The target is the addiction module toxin RelE: MYSVLYTREAKESIGRLSLKKKRQIKAAVERIACNPAIGKYLTGDLKGLLSYRSGDYRIIYRIYHKEITVIIVTVAHRKDVYK

The starting nanobody, numbered sequentially along its chain, is: QVQLVESGGGLVQAGGSLRLSCAASGRTISGYDVGWFRQAPGKEREFVAVVEGGGGDTDYAHSVKGRFTISRDNAKNTVYLQMNSLKPEDTAVYYCAVIDLIGPIGNRKYWGQGTQVTVSS

A model of the two together, with the target as the first chain:
């Protein structure tokens, strides 16, 4: 439902994934686009961003309600974030 | 810039408990994931626990599940690690880290200097 745009960082992170993982991330982004409120809001310095978990991945995004648009800011894997 | 100071480490007998604190200054950490990591002599640093900024969800390394509890107190800008049923294998330097998922690739964590935990038999 919402349009989806990607930052350069998000495109690079997704681009490094296998085809199977790209499909997984695409499905999660489609769920976010259909209902952007499914993520959890971040607070403090990151206020205005949302986090959605798909398996071992976290998708960080922002909602622009007036433009009916979601911007995917980054996609991170558990092992890469916790190393 | 954020500064992280770990405290609460020390020497404890096996089966004992310790509570580590990670006090942050310089910026508010409430929106960030905050993790505990540890490094034993001669080993690579390993993940221990994380508390997420959004919603407060937690995750743990398998080796500590059921024994360790991570928590955060955003009013005090502080994260805790309650360590129960300690084992000699838990001996390590424990580090907290603020995890900035939005930061530049390769510089996503801000580390404290660490606190030593030593568990004797």

All structures and binding effects here, however plausible, were computed rather than measured.

The first trial changed the binder's tyrosine 32 to glycine and isoleucine 105 to histidine. Set against the starting design, the variant was a weaker predicted binder. Tyr32, in CDR1, had rested against the target's Asp45 and Leu46, while Ile105, in CDR3, had no lasting contact. The variant could not be placed reliably, but losing the aromatic ring was a plausible cost.

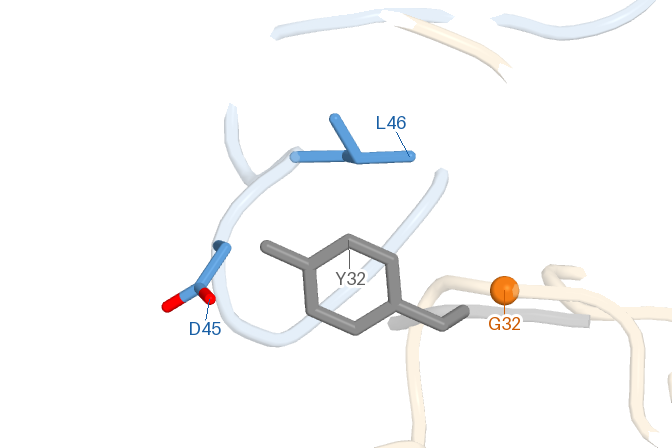
Tyrosine 32 to glycine beside Asp45 and Leu46, with the old side chain gray, the new orange and target residues blue. Here and below, any dashes link polar atoms that lie close in one sampled model; only those that persist from model to model count as bonds in the text.

With arginine 27 to glutamate and glycine 103 to proline, predicted binding came out far weaker. Arg27, in CDR1, had formed a salt bridge with the target's Asp45, which glutamate would be expected to repel. Gly103 had no regular partner, though proline could have constrained CDR3. No dependable complex emerged to test either idea.

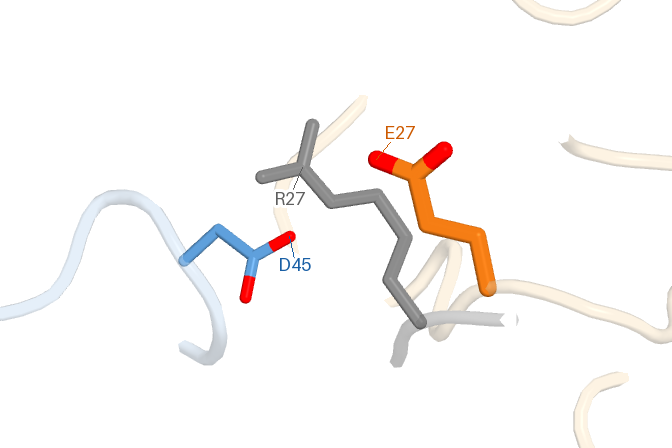
Arginine 27 to glutamate, with the target's Asp45.

The mutant combining glycine 54 to tyrosine and isoleucine 102 to leucine was classed as strongly affinity-reducing in the prediction. Gly54, in CDR2, had grazed the target's Lys40, Tyr41 and Leu42, perhaps leaving no room for a ring. Ile102, in CDR3, had lain against the target's hydrophobic Leu46, Leu49 and Ile60. Leucine kept that chemistry with different branching, but the new arrangement was uncertain.

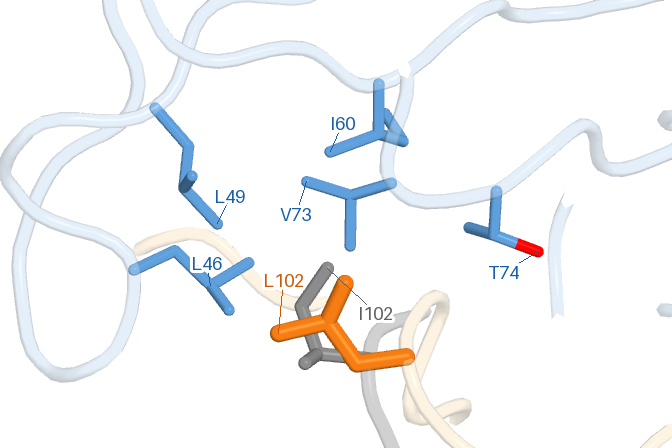
Isoleucine 102 to leucine among the target's Leu46, Leu49, Ile60, Val73 and Thr74.

When the binder underwent serine 30 to leucine and glycine 31 to tyrosine, its complex was expected to form much less readily. Both original CDR1 residues had made backbone hydrogen bonds with the target's Thr43, and Ser30 also bonded through its side chain. The variant found no convincing placement, possibly because it lost that hydroxyl and crowded a close approach.

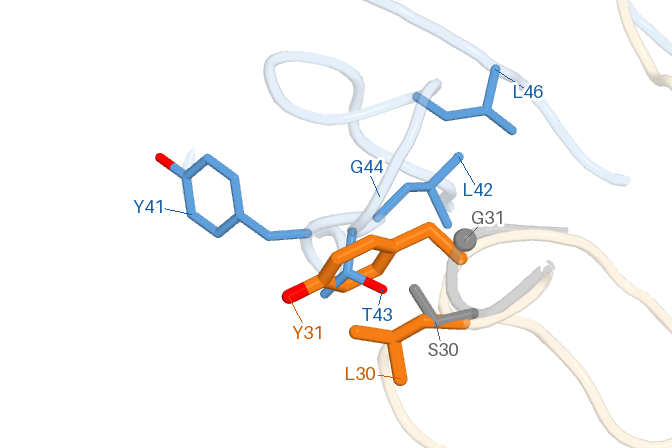
Serine 30 to leucine and glycine 31 to tyrosine, overlaid on the earlier pose near the target's Tyr41 to Gly44 and Leu46.

The tyrosine 32 to leucine variant was a weaker predicted binder than the starting design, still the current lead. Its position on the target was unresolved. This lone mutation suggested that hydrophobicity was not enough against the target's Asp45 and Leu46, and that tyrosine's flat ring or hydroxyl mattered.

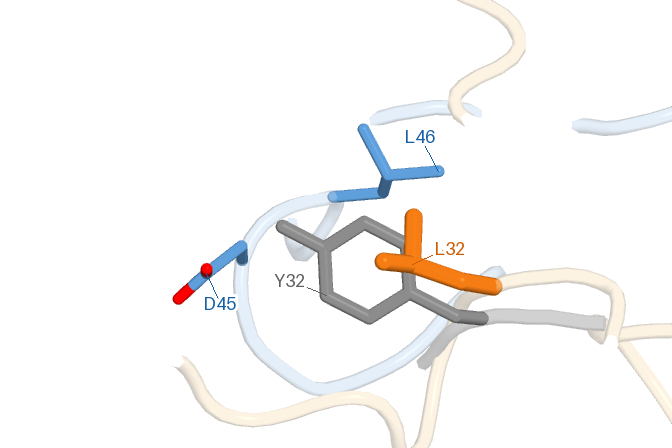
Tyrosine 32 to leucine beside the target's Asp45 and Leu46.

With glycine 31 to serine and leucine 101 to tryptophan, modelled binding came out weaker. Gly31 had bonded to the target's Thr43, and Leu101, in CDR3, had nestled against its Ala76 and Val81. Either enlargement might have been hard to accommodate, and no trustworthy structure distinguished them.

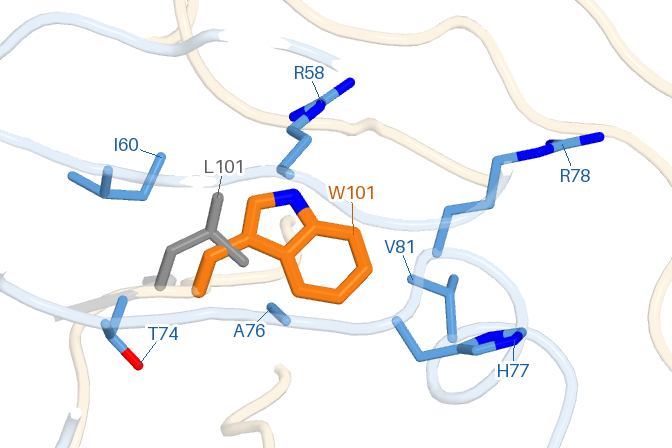
Leucine 101 to tryptophan near the target's Arg58, Ile60, Ala76 and Val81.

The isoleucine 105 to arginine mutant was classed as affinity-enhancing in the prediction and became the current lead. Where isoleucine had lacked a partner, arginine just reached the target's Glu9. The binder's Thr28 and Val50 gained packing with the target's Gly44 and Val81, respectively, while binder Asp57 lost its salt bridge to target Lys40 and binder Leu101 left target Val81. A charged side chain may have suited this exposed spot, though so faint a contact hardly explained the gain.

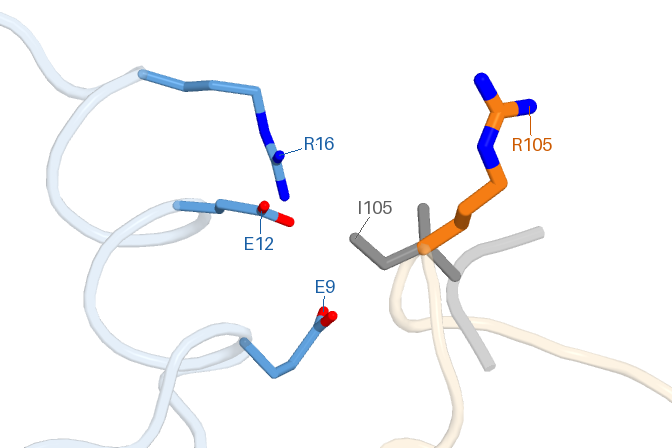
Isoleucine 105 to arginine, with the target's Glu9, Glu12 and Arg16.

After arginine 27 to histidine and aspartate 33 to glycine, the complex was expected to form far less readily than the current lead's. These CDR1 residues had made salt bridges with the target's Asp45 and Arg58, respectively, and Asp33 had also touched its Val81. Mostly neutral histidine and bare glycine probably could not sustain those pairings, and the binder's placement became doubtful.

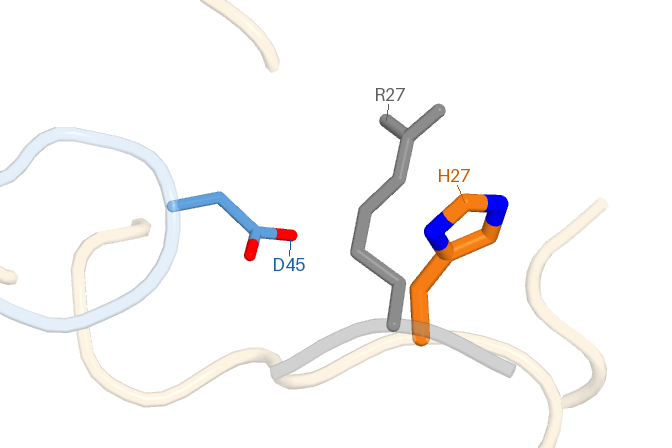
Arginine 27 to histidine beside the target's Asp45.

The variant with aspartate 59 to asparagine and asparagine 107 to phenylalanine was a much weaker predicted binder. Asp59, in CDR2, had paired with the target's Arg78 and hydrogen-bonded to its Tyr82. Asn107, in CDR3, had bonded to the backbone of the target's Asp80. No firm model resulted, but removing a charge and a polar amide offered likely explanations.

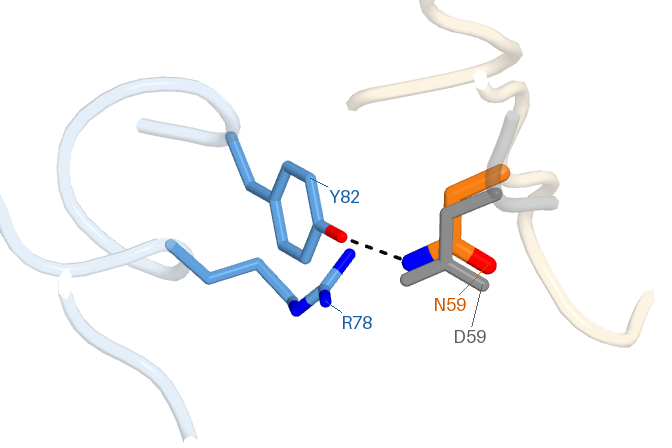
Aspartate 59 to asparagine, with the target's Arg78 and Tyr82.

With isoleucine 102 to threonine and glycine 103 to serine, predicted binding came out stronger, and both were carried forward. Position 102 traded packing against the target's Leu46, Leu49, Ile60 and Val73 for a backbone hydrogen bond to its Thr74, which Ser103 also brushed. The binder's Leu101 left the target's Ala76, settled against Ile60 and made its own backbone bond to Thr74, while binder Asn107 lost its bond to target Asp80. CDR3 appeared to have reseated along the target's strand, perhaps helped by the smaller residue at 102.

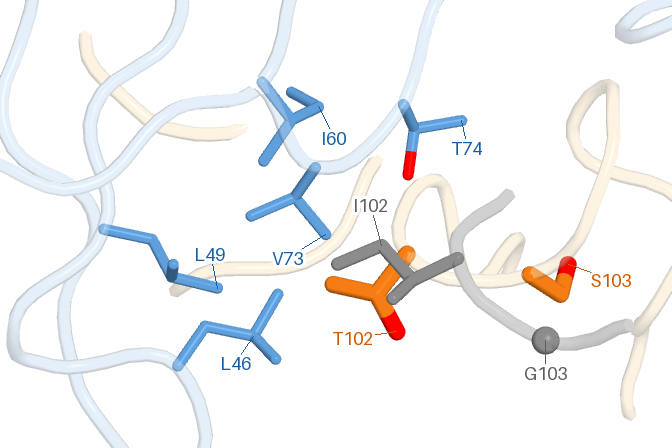
Isoleucine 102 to threonine and glycine 103 to serine near the target's Leu46, Leu49, Ile60, Val73 and Thr74.

The mutant carrying glycine 31 to serine and tyrosine 32 to aspartate was classed as sharply affinity-reducing in the prediction. Gly31 had skimmed the target's Leu42, Thr43 and Leu46, and Tyr32 still covered its Asp45 and Leu46. The variant's geometry was unreliable, but aspartate would both remove the ring and bring one acid near another.

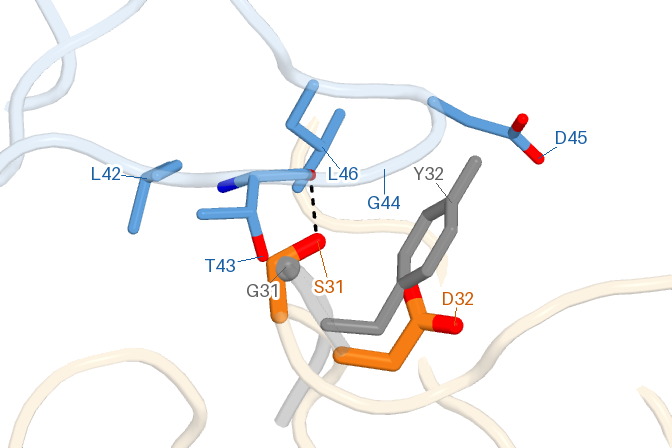
Glycine 31 to serine and tyrosine 32 to aspartate along the target's Leu42 to Leu46.

When the binder underwent serine 103 to arginine and arginine 105 to glycine, its complex was expected to form about as readily, and the current lead stayed. Position 103 only brushed the target's Thr74 before and after. Arg105 had sat near the target's like-charged Arg16, whereas glycine lightly met its Glu9. Unless the effects cancelled, neither side chain seemed essential.

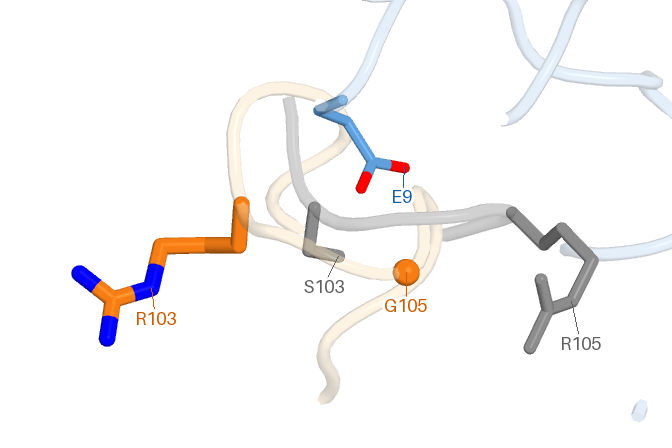
Serine 103 to arginine and arginine 105 to glycine near the target's Glu9, with the old binder overlaid on the new pose.

The variant with threonine 28 to glycine and serine 30 to lysine was a far weaker predicted binder. Thr28 had lightly touched the target's Gly44 and Asp45, and glycine kept only the latter. Lys30 lay against the target's Thr43 and Gly44 but lacked serine's hydrogen bond to Thr43. That bond may have mattered, although added flexibility in CDR1 could also have contributed.

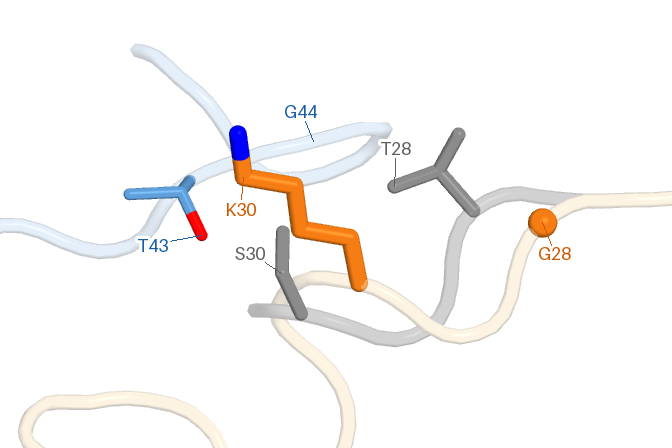
Threonine 28 to glycine and serine 30 to lysine beside the target's Thr43 and Gly44.

With arginine 27 to glutamine and leucine 101 to glycine, modelled binding came out much weaker, and the complex was poorly defined. Glutamine lacked the charge that had paired Arg27 with the target's Asp45. Glycine removed the side chain lying against the target's Arg58, Ile60 and Val81, probably leaving a gap and loosening the backbone bonded to its Thr74.

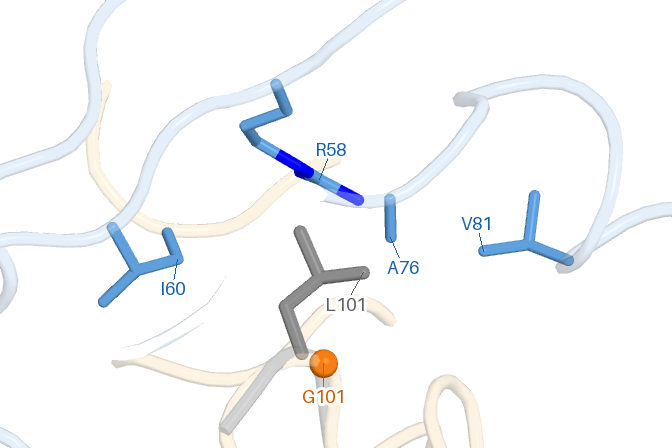
Leucine 101 to glycine among the target's Arg58, Ile60, Ala76 and Val81.

The mutant with valine 50 to leucine and glycine 54 to phenylalanine was classed as heavily affinity-reducing in the prediction. In CDR2, Val50 had pressed against the target's Tyr82, and Gly54 had skirted its Lys40 to Leu42. No credible placement was found. As with the earlier tyrosine, a ring at 54 may have crowded that loop, though it was never tried alone.

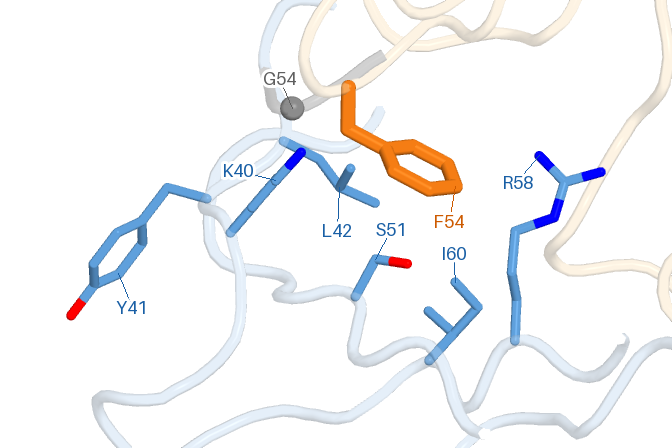
Glycine 54 to phenylalanine near the target's Lys40, Tyr41, Leu42, Arg58 and Ile60.

After threonine 102 to serine and glycine 106 to glutamate, the complex was expected to form more readily, making this the current lead. Ser102 lacked threonine's backbone bond to the target's Thr74 and only grazed that residue and the neighboring hydrophobic patch. Gly106 had brushed the target's Ala76 and Val81, whereas glutamate kept no partner, and the binder's Pro104 eased away from the target's Glu9. These contacts did not explain the gain.

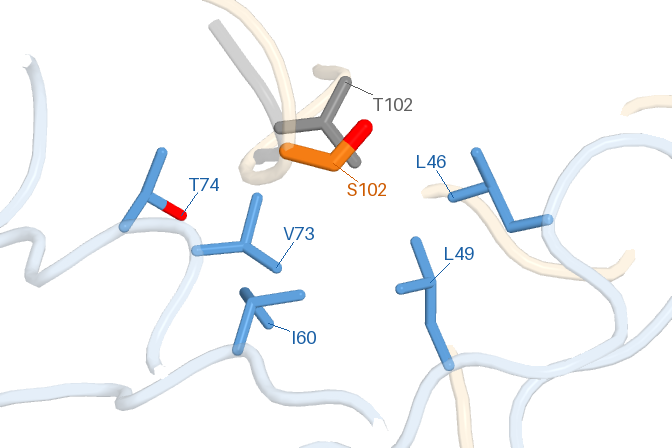
Threonine 102 to serine among the target's Leu46, Leu49, Ile60, Val73 and Thr74.

The variant with glycine 31 to valine and proline 104 to arginine was a far weaker predicted binder, with no settled orientation. Branched valine may have fitted poorly where glycine had approached the target's Leu42, Thr43 and Leu46. Pro104 had made only glancing contact with the target's Glu9, but its rigidity could have shaped CDR3.

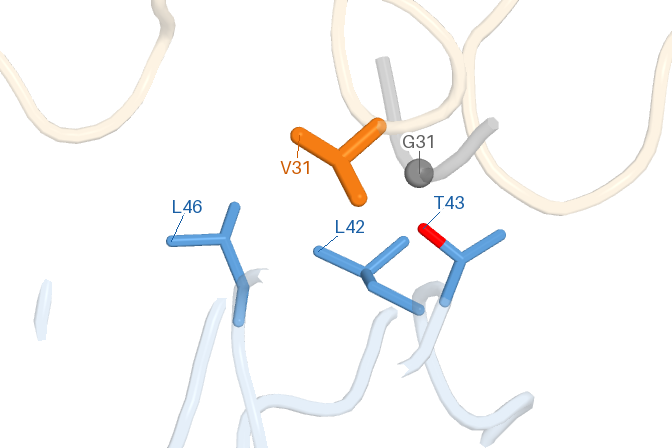
Glycine 31 to valine beside the target's Leu42, Thr43 and Leu46.

With leucine 101 to methionine and arginine 105 to aspartate, predicted binding came out weaker. Methionine preserved the packing against the target's Arg58, Ile60 and Val81 and the backbone bond to Thr74. Asp105 had no steady partner, and the like-charge pairing with the target's Arg16 disappeared. The binder gained contacts with the target's Thr43 and Tyr82 but lost packing on its Gly44, leaving no clear reason for the decline.

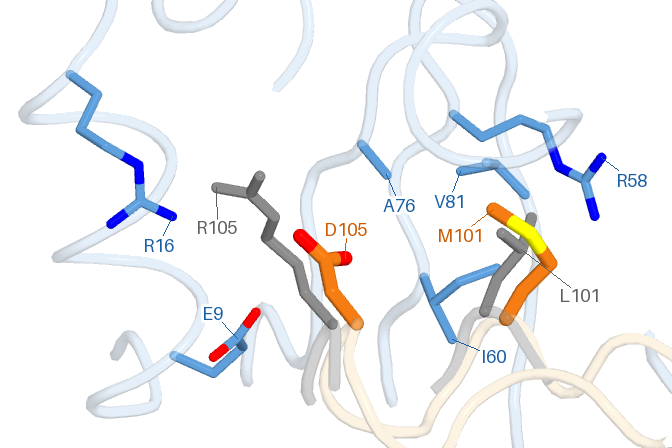
Leucine 101 to methionine and arginine 105 to aspartate, with the target's Glu9, Arg16, Arg58, Ile60, Ala76 and Val81.

The best design overall carried Ser102, Ser103, Arg105 and Glu106, all in CDR3. It was predicted to bind far better than the start, with moderate confidence in its interface.

Its sequence was: QVQLVESGGGLVQAGGSLRLSCAASGRTISGYDVGWFRQAPGKEREFVAVVEGGGGDTDYAHSVKGRFTISRDNAKNTVYLQMNSLKPEDTAVYYCAVIDLSSPRENRKYWGQGTQVTVSS

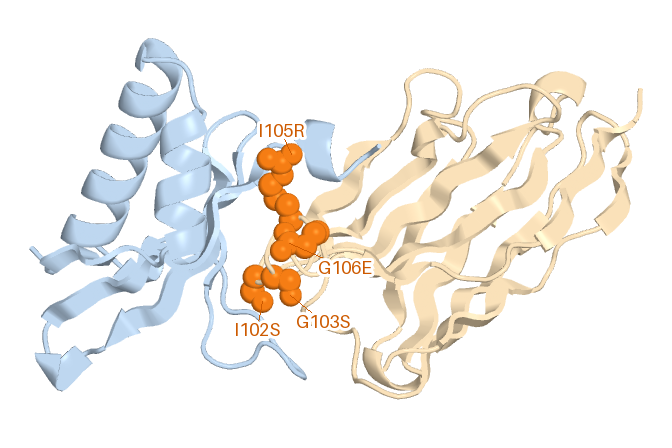
The final complex, with the target pale blue, the binder pale orange and side chains differing from the start as orange spheres.

Against RelE, the predictions favored acidic binder residues facing a basic surface: Asp33 and Glu52 against the target's Arg58, Glu52 and Asp57 against its Arg53, Asp57 against its Lys40, and Asp59 against its Arg78. The binder's Phe37, Phe47 and Val50 supplied hydrophobic packing around the target's Tyr82, while binder Ile99 and Lys109 met target Val81, with the lysine also bonding to nearby backbone. In CDR3, the predictions favored leucine at 101, against the target's Arg58, Ile60 and Val81 with its backbone bonded to Thr74, followed by small polar residues. Arginine at 105 was preferred to isoleucine, though glycine seemed tolerable.

In CDR1, they favored serine at 30 for hydrogen bonding with the target's Thr43 and Gly44, and tyrosine at 32 over its Asp45 and Leu46. Arg27 seemed worth keeping, although its salt bridge was absent from the final model. Most mutations came in pairs, so the cautions remained tentative, but the predictions argued against enlarging the binder's Gly31 or Gly54, removing its paired charges, or replacing Leu101 with something tiny or very bulky.